# Mutating a nanobody against a YbaB/EbfC family protein

## The starting design

The target is a YbaB/EbfC family nucleoid-associated protein from Saccharothrix, and the binder is a nanobody. Every structure and binding effect described here is a prediction made by computer, not a measurement.

Target sequence: MDPAAYRRLADHLRAVRQGMAGIRASADSPDGLITATVDARGELLDLELNPRVYRDPDADGLSGRIVATVAEATRLAQDQVAALTKRLMP

Starting nanobody: EVQLVESGGGLVQAGGSLRLSCAASGFIDGIILSTWYRQAPGKEREWVAAIGRSGETDYADSVKGRFTISRDNSKNTVYLQMNSLKPEDTAVYYCNVAVLGPGYSVIHYWGQGTQVTVSS

Here is the predicted structure of the unmutated complex.
């Protein structure tokens, strides 16, 4: 790889890394009682539970509802990463 | 390890007030919800009030306007202020703290309860 091509690739990778640092995606559970926010890696940044979550008879299933909500937020973050990569590294 | 201890219960006349406290004996990280329940003799446990991580609150209809849940993060303590008490409020009151654990599991800590008795 010639030196100029290497520098262009390095610049593009830096731009992707910088853009990924700002990615945040949020999803709500179907009933709106759980909101998860994740970063570009799918790491959880915030989890909000509406206090009404324990009024429901299925309070024991809360872990599964959290997992599903985080998974949806992660899919949205992955879409943003893909869009960013497509834009910055055609 | 970590234990929740309720206090502040007692005997009070109708119309009176009590403040319940729920204190953790150790550090709890990752609290997502704190909840008060109550159970009267011969009845099923009843959800009373809850406070979320951001401070949002909710109440059972039977206590709304009379009870207030609050939290003091510096003391790692949750409170239930109970005003305008009625004989129907007589129960053992329990504190529950939900914590987010590994793999998004939810771990519950329970106190042993504190008795509230409201006489007419």
């Amino acid at each position: 790889m010639d030196p100029a091509a290497y520098r262009r690739l390095a610049d593009h990778l830096r731009a992707v890394r910088q853009g990924m640092a700002g990615i945040r995606a949020s999803a709500d559970s179907p009933d709106g009682l759980i909101t998860a926010t994740v970063d570009a890696r799918g790491e959880l940044l915030d989890l909000e539970l509406n206090p009404r979550v324990y009024r429901d008879p299925d309070a024991d299933g809360l872990s599964g509802r959290i997992v599903a909500t985080v998974a949806e937020a992660t899919r949205l973050a992955q879409d943003q990463v893909a869009a960013l990569t497509k834009r910055l590294m055609p | 390890e970590v234990q929740l201890v309720e206090s502040g219960g007692g005997l009070v006349q109708a119309g009176g007030s009590l403040r319940l406290s729920c204190a953790a004996s150790g550090f709890i990280d990752g609290i997502i919800l704190s909840t008060w329940y109550r159970q009267a003799p011969g009845k099923e446990r009843e959800w009373v009030a809850a406070i979320g991580r951001s401070g949002e609150t909710d109440y059972a209809d039977s206590v709304k306007g009379r009870f207030t849940i609050s939290r003091d993060n510096s003391k790692n303590t949750v409170y239930l202020q109970m005003n305008s008490l009625k004989p129907e409020d007589t129960a053992v009151y329990y504190c529950n703290v939900a914590v987010l654990g590994p793999g998004y599991s939810v771990i519950h800590y329970w106190g042993q309860g504190t008795q509230v008795t409201v006489s007419s």

Residues are numbered sequentially along each chain, not by an antibody convention.

The nanobody covers two neighbouring surfaces. CDR1, CDR2 and framework residue W47 gather around the target's loop from P51 to R55 and the strand before it. In CDR3, L100, Y104 and V106 lie against a largely hydrophobic patch formed by the target's L44, L47 and helix from L62 to V70. Each round mutates the working design, the best so far, and is compared with it.

## Round 1: Y104S

The binder's Y104 rests against the target's L44, I66, V67 and V70, and its backbone hydrogen-bonds to S63. With serine here, predicted affinity decreases, and the starting design stays. The variant cannot be placed reliably on the target, probably because serine is too small and polar to cover this patch.

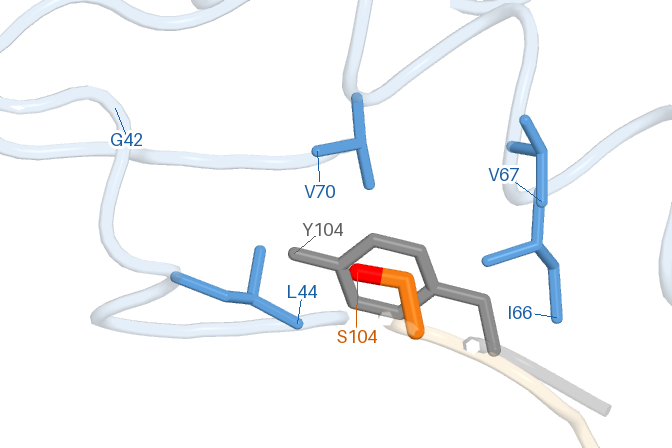
Y104S beside target G42, L44, I66, V67 and V70, with the old side chain gray, the new one orange and the target's residues blue. In every panel, a dashed line is a polar contact in that particular model; the text counts only contacts that most of the models share.

## Round 2: G52T

G52 in CDR2 only grazes the target's L49 and P51. The threonine variant scores far above the starting design and becomes the working design.

T52 packs against P51, plausibly filling space that glycine leaves empty. The surroundings also adjust. The binder's Y37 now hydrogen-bonds to the backbone of target Y54 and contacts P57, and its W47 meets R52, while its D58 and Y59 lose their bonds to R55. The benefit may therefore reflect a broader resettling on the loop.

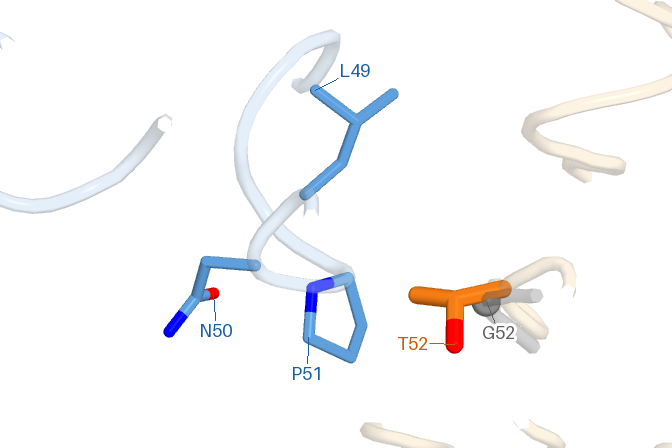
G52T with target L49, N50 and P51.

## Round 3: H108R

H108 in CDR3 hydrogen-bonds to the target's Y54 and lies against both Y54 and A59. Predicted affinity increases with arginine, which is carried forward. R108 still contacts Y54 but donates its hydrogen bond to the backbone of P57, and the binder's V106 also reaches Y54. Arginine's length and flexibility may allow a more comfortable fit.

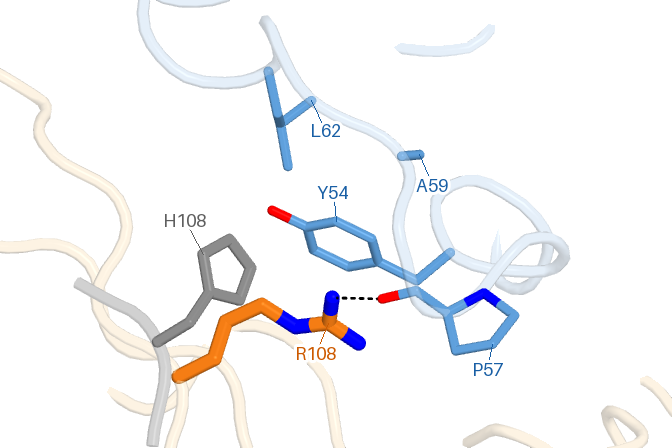
H108R with target Y54, P57, A59 and L62.

## Round 4: E56S

The binder's E56 contacts target P51 and sits near the similarly charged E48. Serine scores level with the working design and is not kept. S56 hardly reaches either residue, so relief of repulsion may offset lost packing, or both may be minor.

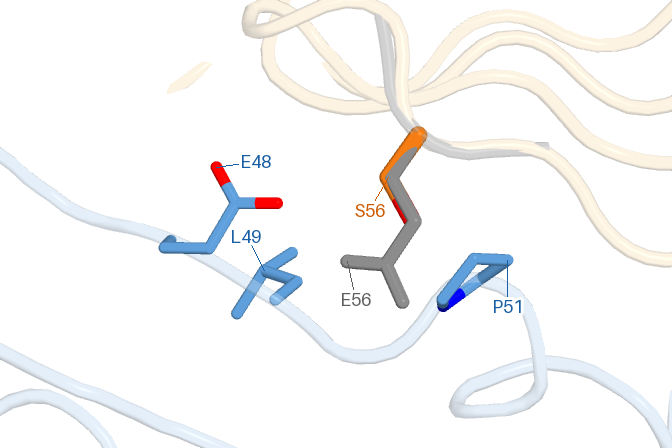
E56S with target E48, L49 and P51.

## Round 5: L33I, T57I, V99R and R108D

In the binder, L33 lies against target P51 and Y54, T57 brushes P51, and V99 has no lasting contact. R108 touches Y54 and bonds to the P57 backbone. Together the mutations are expected to help, and all four enter the working design.

I33 and I57 keep their predecessors' contacts, and R99 finds no steady partner. D108 packs against Y54 and hydrogen-bonds to it, a natural pairing of carboxylate and tyrosine hydroxyl. The binder's N96 also gains Y54, its V106 trades Y54 for A59, and its I32 loses L47. No single mutation can be credited.

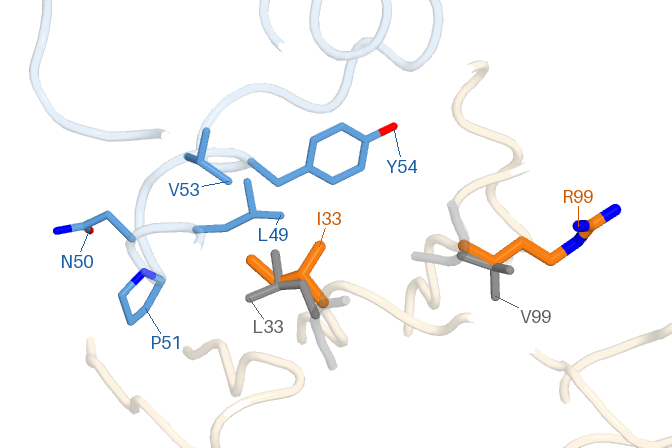
L33I and V99R with target L49, N50, P51, V53 and Y54.

## Round 6: A50V

A50 in CDR2 sits against the target's P51. Valine is expected to hurt binding, so alanine stays. V50 still touches P51, but the binder's I33 loses that proline, and its W47 and D58 lose their packing on R52. The extra methyl groups seem to prop the surfaces apart.

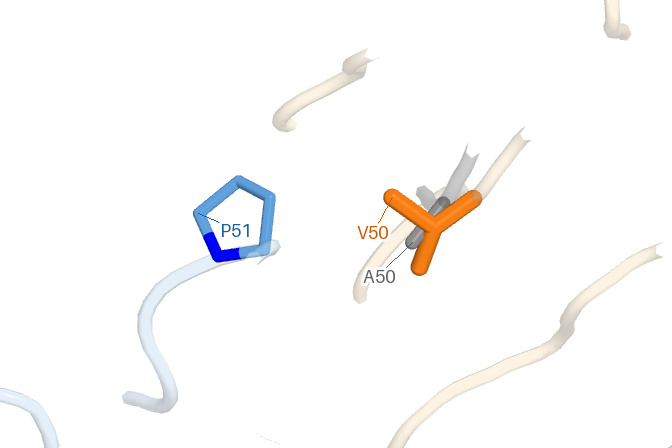
A50V with target P51.

## Round 7: D108Y

The binder's D108 both contacts and hydrogen-bonds to target Y54. Tyrosine here scores far below the working design and is dropped. Y108 touches Y54, P57 and A59, and its hydrogen bond goes to the A59 backbone instead. The contacts alone do not explain the loss, since arginine also lacks the bond to Y54. A long, rigid side chain may be harder to accommodate than a flexible one.

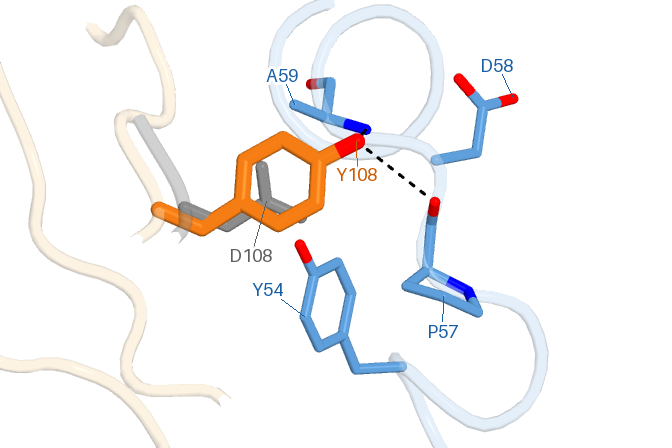
D108Y with target Y54, P57, D58 and A59.

## Round 8: Y104L

The binder's Y104 covers target L44, I66, V67 and V70. Leucine leaves predicted affinity essentially unchanged, and tyrosine is retained. L104 gives up L44 but holds the three helix residues. Set beside serine in round 1, this suggests that hydrophobic bulk matters more than an aromatic ring.

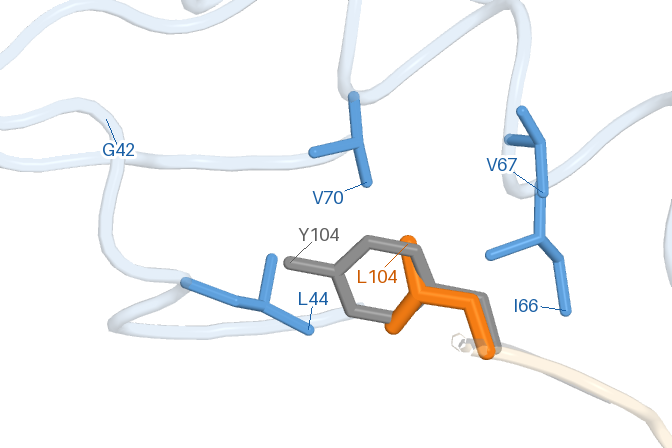
Y104L with target G42, L44, I66, V67 and V70.

## Round 9: L100R

In the working design, L100 of CDR3 lightly touches target L44, L47 and I66. Predicted affinity decreases sharply with arginine, and leucine stays. The nanobody shifts position, R100 merely brushes target Q80, and the binder's S54 loses its hydrogen bond to E48. A charge is probably unwelcome beside this hydrophobic patch, even where contact is light.

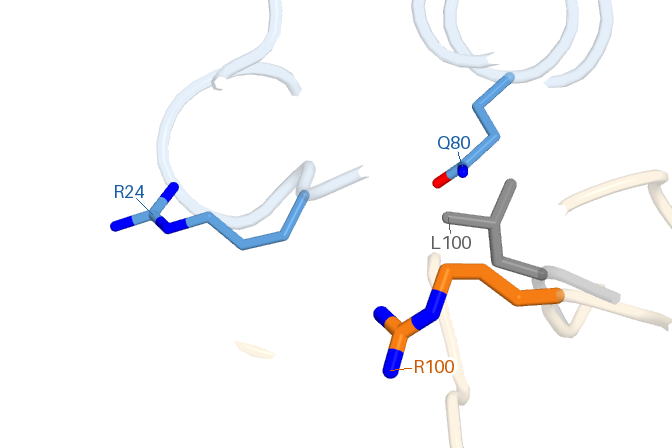
L100R with target R24 and Q80, the old binder laid onto the new pose.

## Round 10: S105Y

S105 in CDR3 skims the target's S63. Tyrosine is expected neither to help nor to hurt, and is not adopted. Y105 only skims D60 and S63, though the binder's T52 gains L49. The ring apparently finds little to pack against.

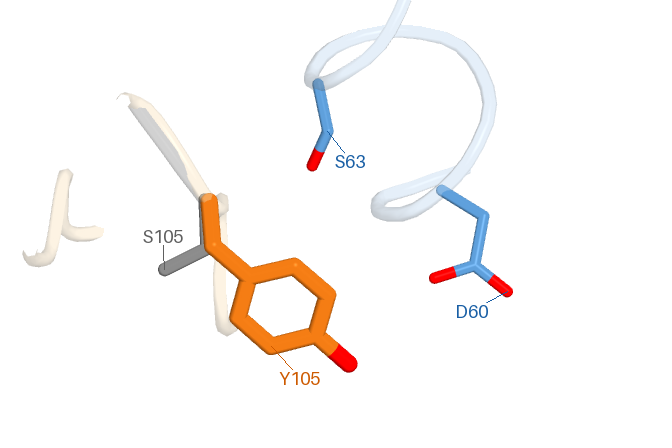
S105Y with target D60 and S63.

## Round 11: Y59A

The binder's Y59 now uses its backbone to hydrogen-bond to target R52. The alanine variant scores about the same, so the working design stands. Alanine makes no steady contact, suggesting that neither the ring nor that bond contributes much.

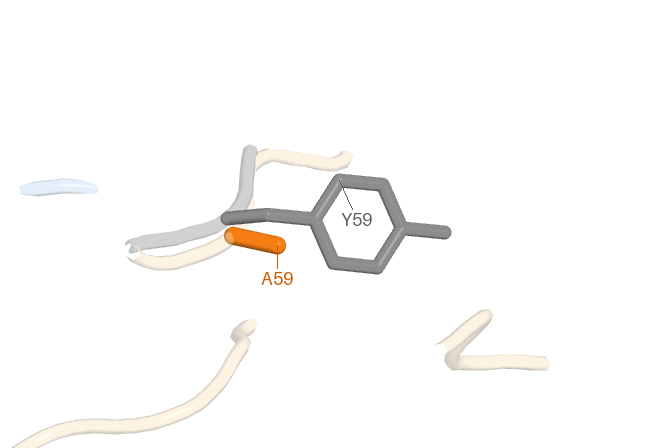
Y59A, with no target residue close enough to be drawn.

## Round 12: I33M, E56W, Y104S and V106W

The binder's I33 contacts target P51 and Y54, and its E56 touches P51 near E48. Y104 covers the hydrophobic patch, while V106 lies against A59, L62 and S63 and bonds to S63 through its backbone. The combination scores far below the working design and is discarded.

No dependable binding arrangement emerges. Y104S is a likely contributor, given round 1, but the effects of the other three cannot be separated.

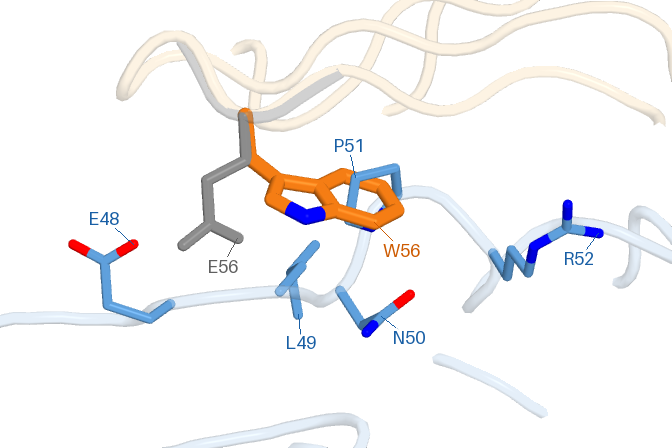
E56W with target E48, L49, N50, P51 and R52, the variant laid onto the earlier design's pose.

## Round 13: E56G

The binder's E56 still lies against target P51, close to E48. With glycine, predicted affinity holds steady, and glutamate remains. G56 scarcely touches P51, while the binder's T52 picks up L49. As with serine, removing the like charge brings no net benefit.

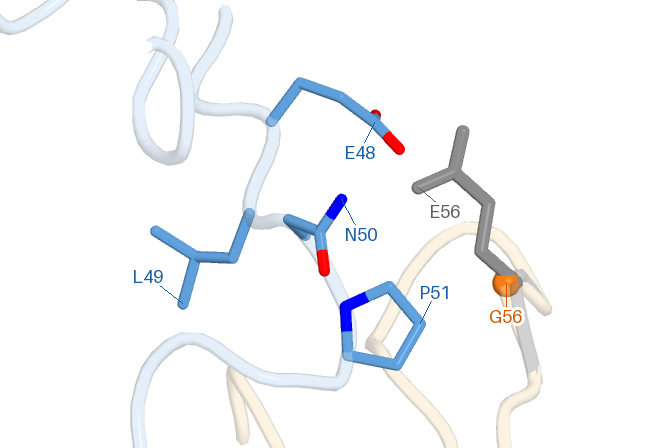
E56G with target E48, L49, N50 and P51.

## Round 14: I57V

I57 in CDR2 has only a glancing contact with target P51. Valine scores on a par with it and is not kept. V57 makes the same faint contact, so the missing carbon probably does little at the interface.

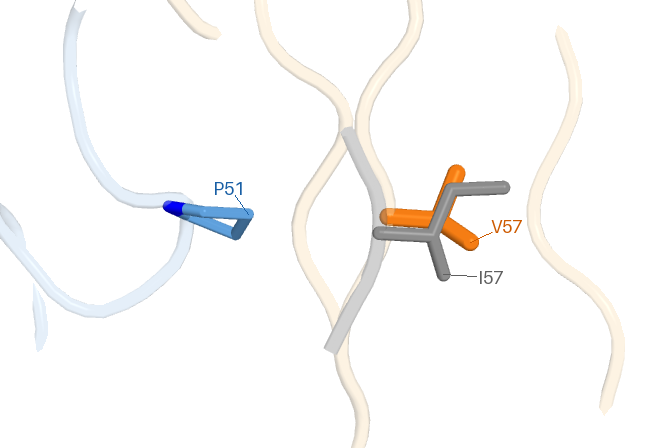
I57V with target P51.

## Round 15: D108S

The binder's D108 meets target Y54 through packing and a hydrogen bond. Serine makes no appreciable difference to predicted affinity, and aspartate stays. S108 keeps the hydrogen bond without the packing, which suggests that a small polar group suffices and negative charge is not required.

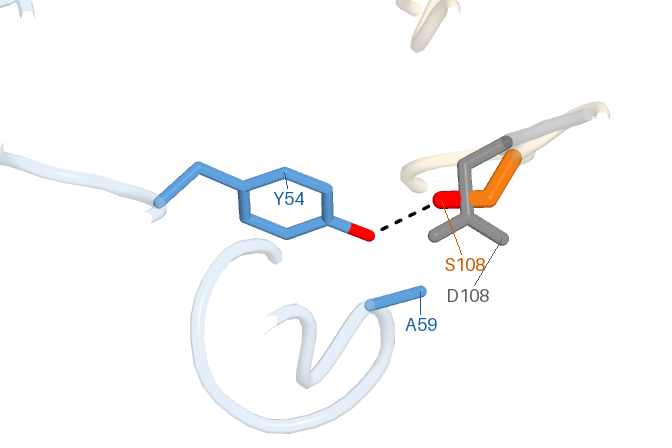
D108S with target Y54 and A59.

## Round 16: Y104W

The binder's Y104 spans target L44, I66, V67 and V70. Tryptophan scores alongside the working design without replacing it. W104 keeps all but I66, and the binder's T52 gains L49. The patch seems to accept hydrophobic side chains of several shapes.

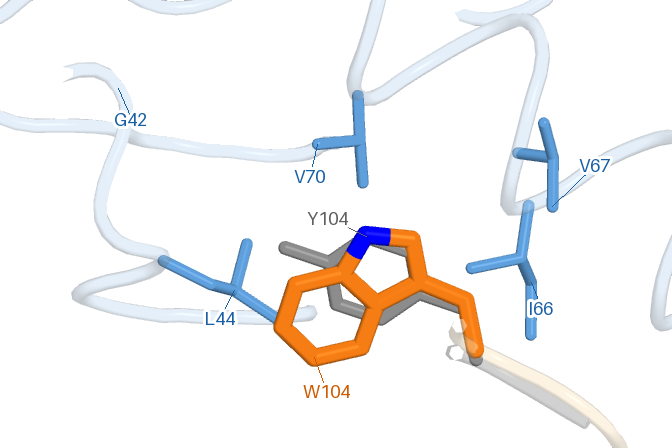
Y104W with target G42, L44, I66, V67 and V70.

## Round 17: S54R

S54 in CDR2 hydrogen-bonds to the target's E48. Arginine is expected to be neutral, so serine is retained. R54 forms salt bridges with D46 and E48 and packs against E48. The cost of ordering a long side chain and stripping water from the charges may cancel those gains.

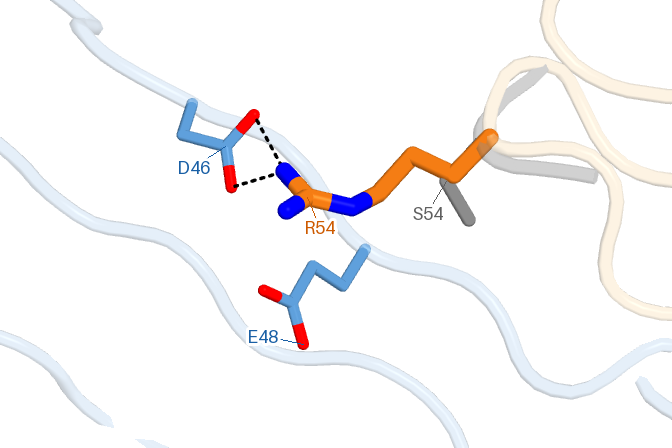
S54R with target D46 and E48.

## Round 18: I57T

The binder's I57 just reaches target P51. Restoring threonine leaves predicted affinity much as it is, and isoleucine stays. T57 touches P51 just as lightly, suggesting that T57I adds little to the gain in round 5.

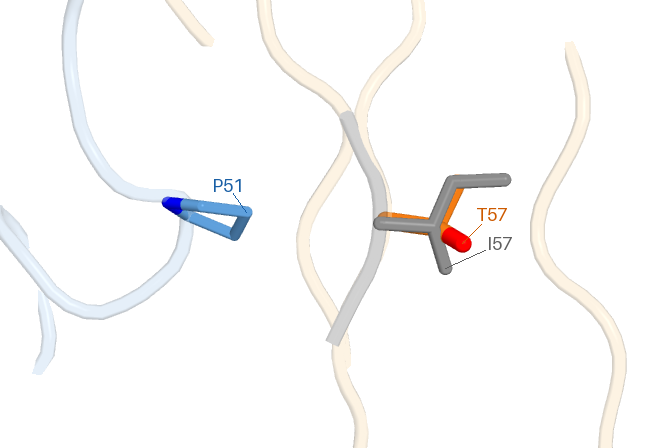
I57T with target P51.

## The resulting design

The best design overall is the one from round 5, carrying L33I, G52T, T57I, V99R and H108D relative to the start. It scores far above the starting nanobody, and its interface is predicted with confidence.

Final nanobody: EVQLVESGGGLVQAGGSLRLSCAASGFIDGIIISTWYRQAPGKEREWVAAITRSGEIDYADSVKGRFTISRDNSKNTVYLQMNSLKPEDTAVYYCNVARLGPGYSVIDYWGQGTQVTVSS

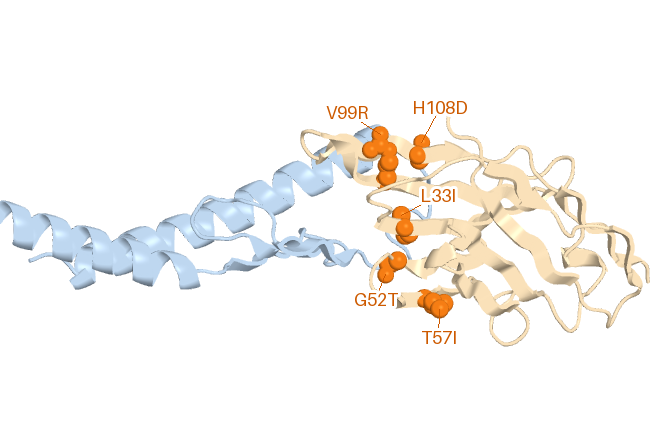
The whole final complex, with the target pale blue, the binder pale orange and side chains that differ from the start shown as orange spheres.

## What this target wants from a binder

The predictions favor a close fit around the target's P51 and Y54. At P51, the binder does best with a small alanine at position 50 and threonine rather than glycine at 52, with I33 bridging to Y54. The binder's Y37, N96 and residue 108 also surround Y54. Aspartate and serine serve equally at 108, and arginine outscores histidine.

On the helix, the predictions favor a substantial hydrophobic side chain at binder position 104, whether tyrosine, leucine or tryptophan, with V106 against the helix and leucine retained at 100.

The mutations to avoid are serine at 104, arginine at 100, tyrosine at 108 and valine at 50. Binder positions 54, 56, 57, 59 and 105 tolerate the substitutions tried singly, but extra salt bridges or removal of a like charge at these edges bring no predicted gain.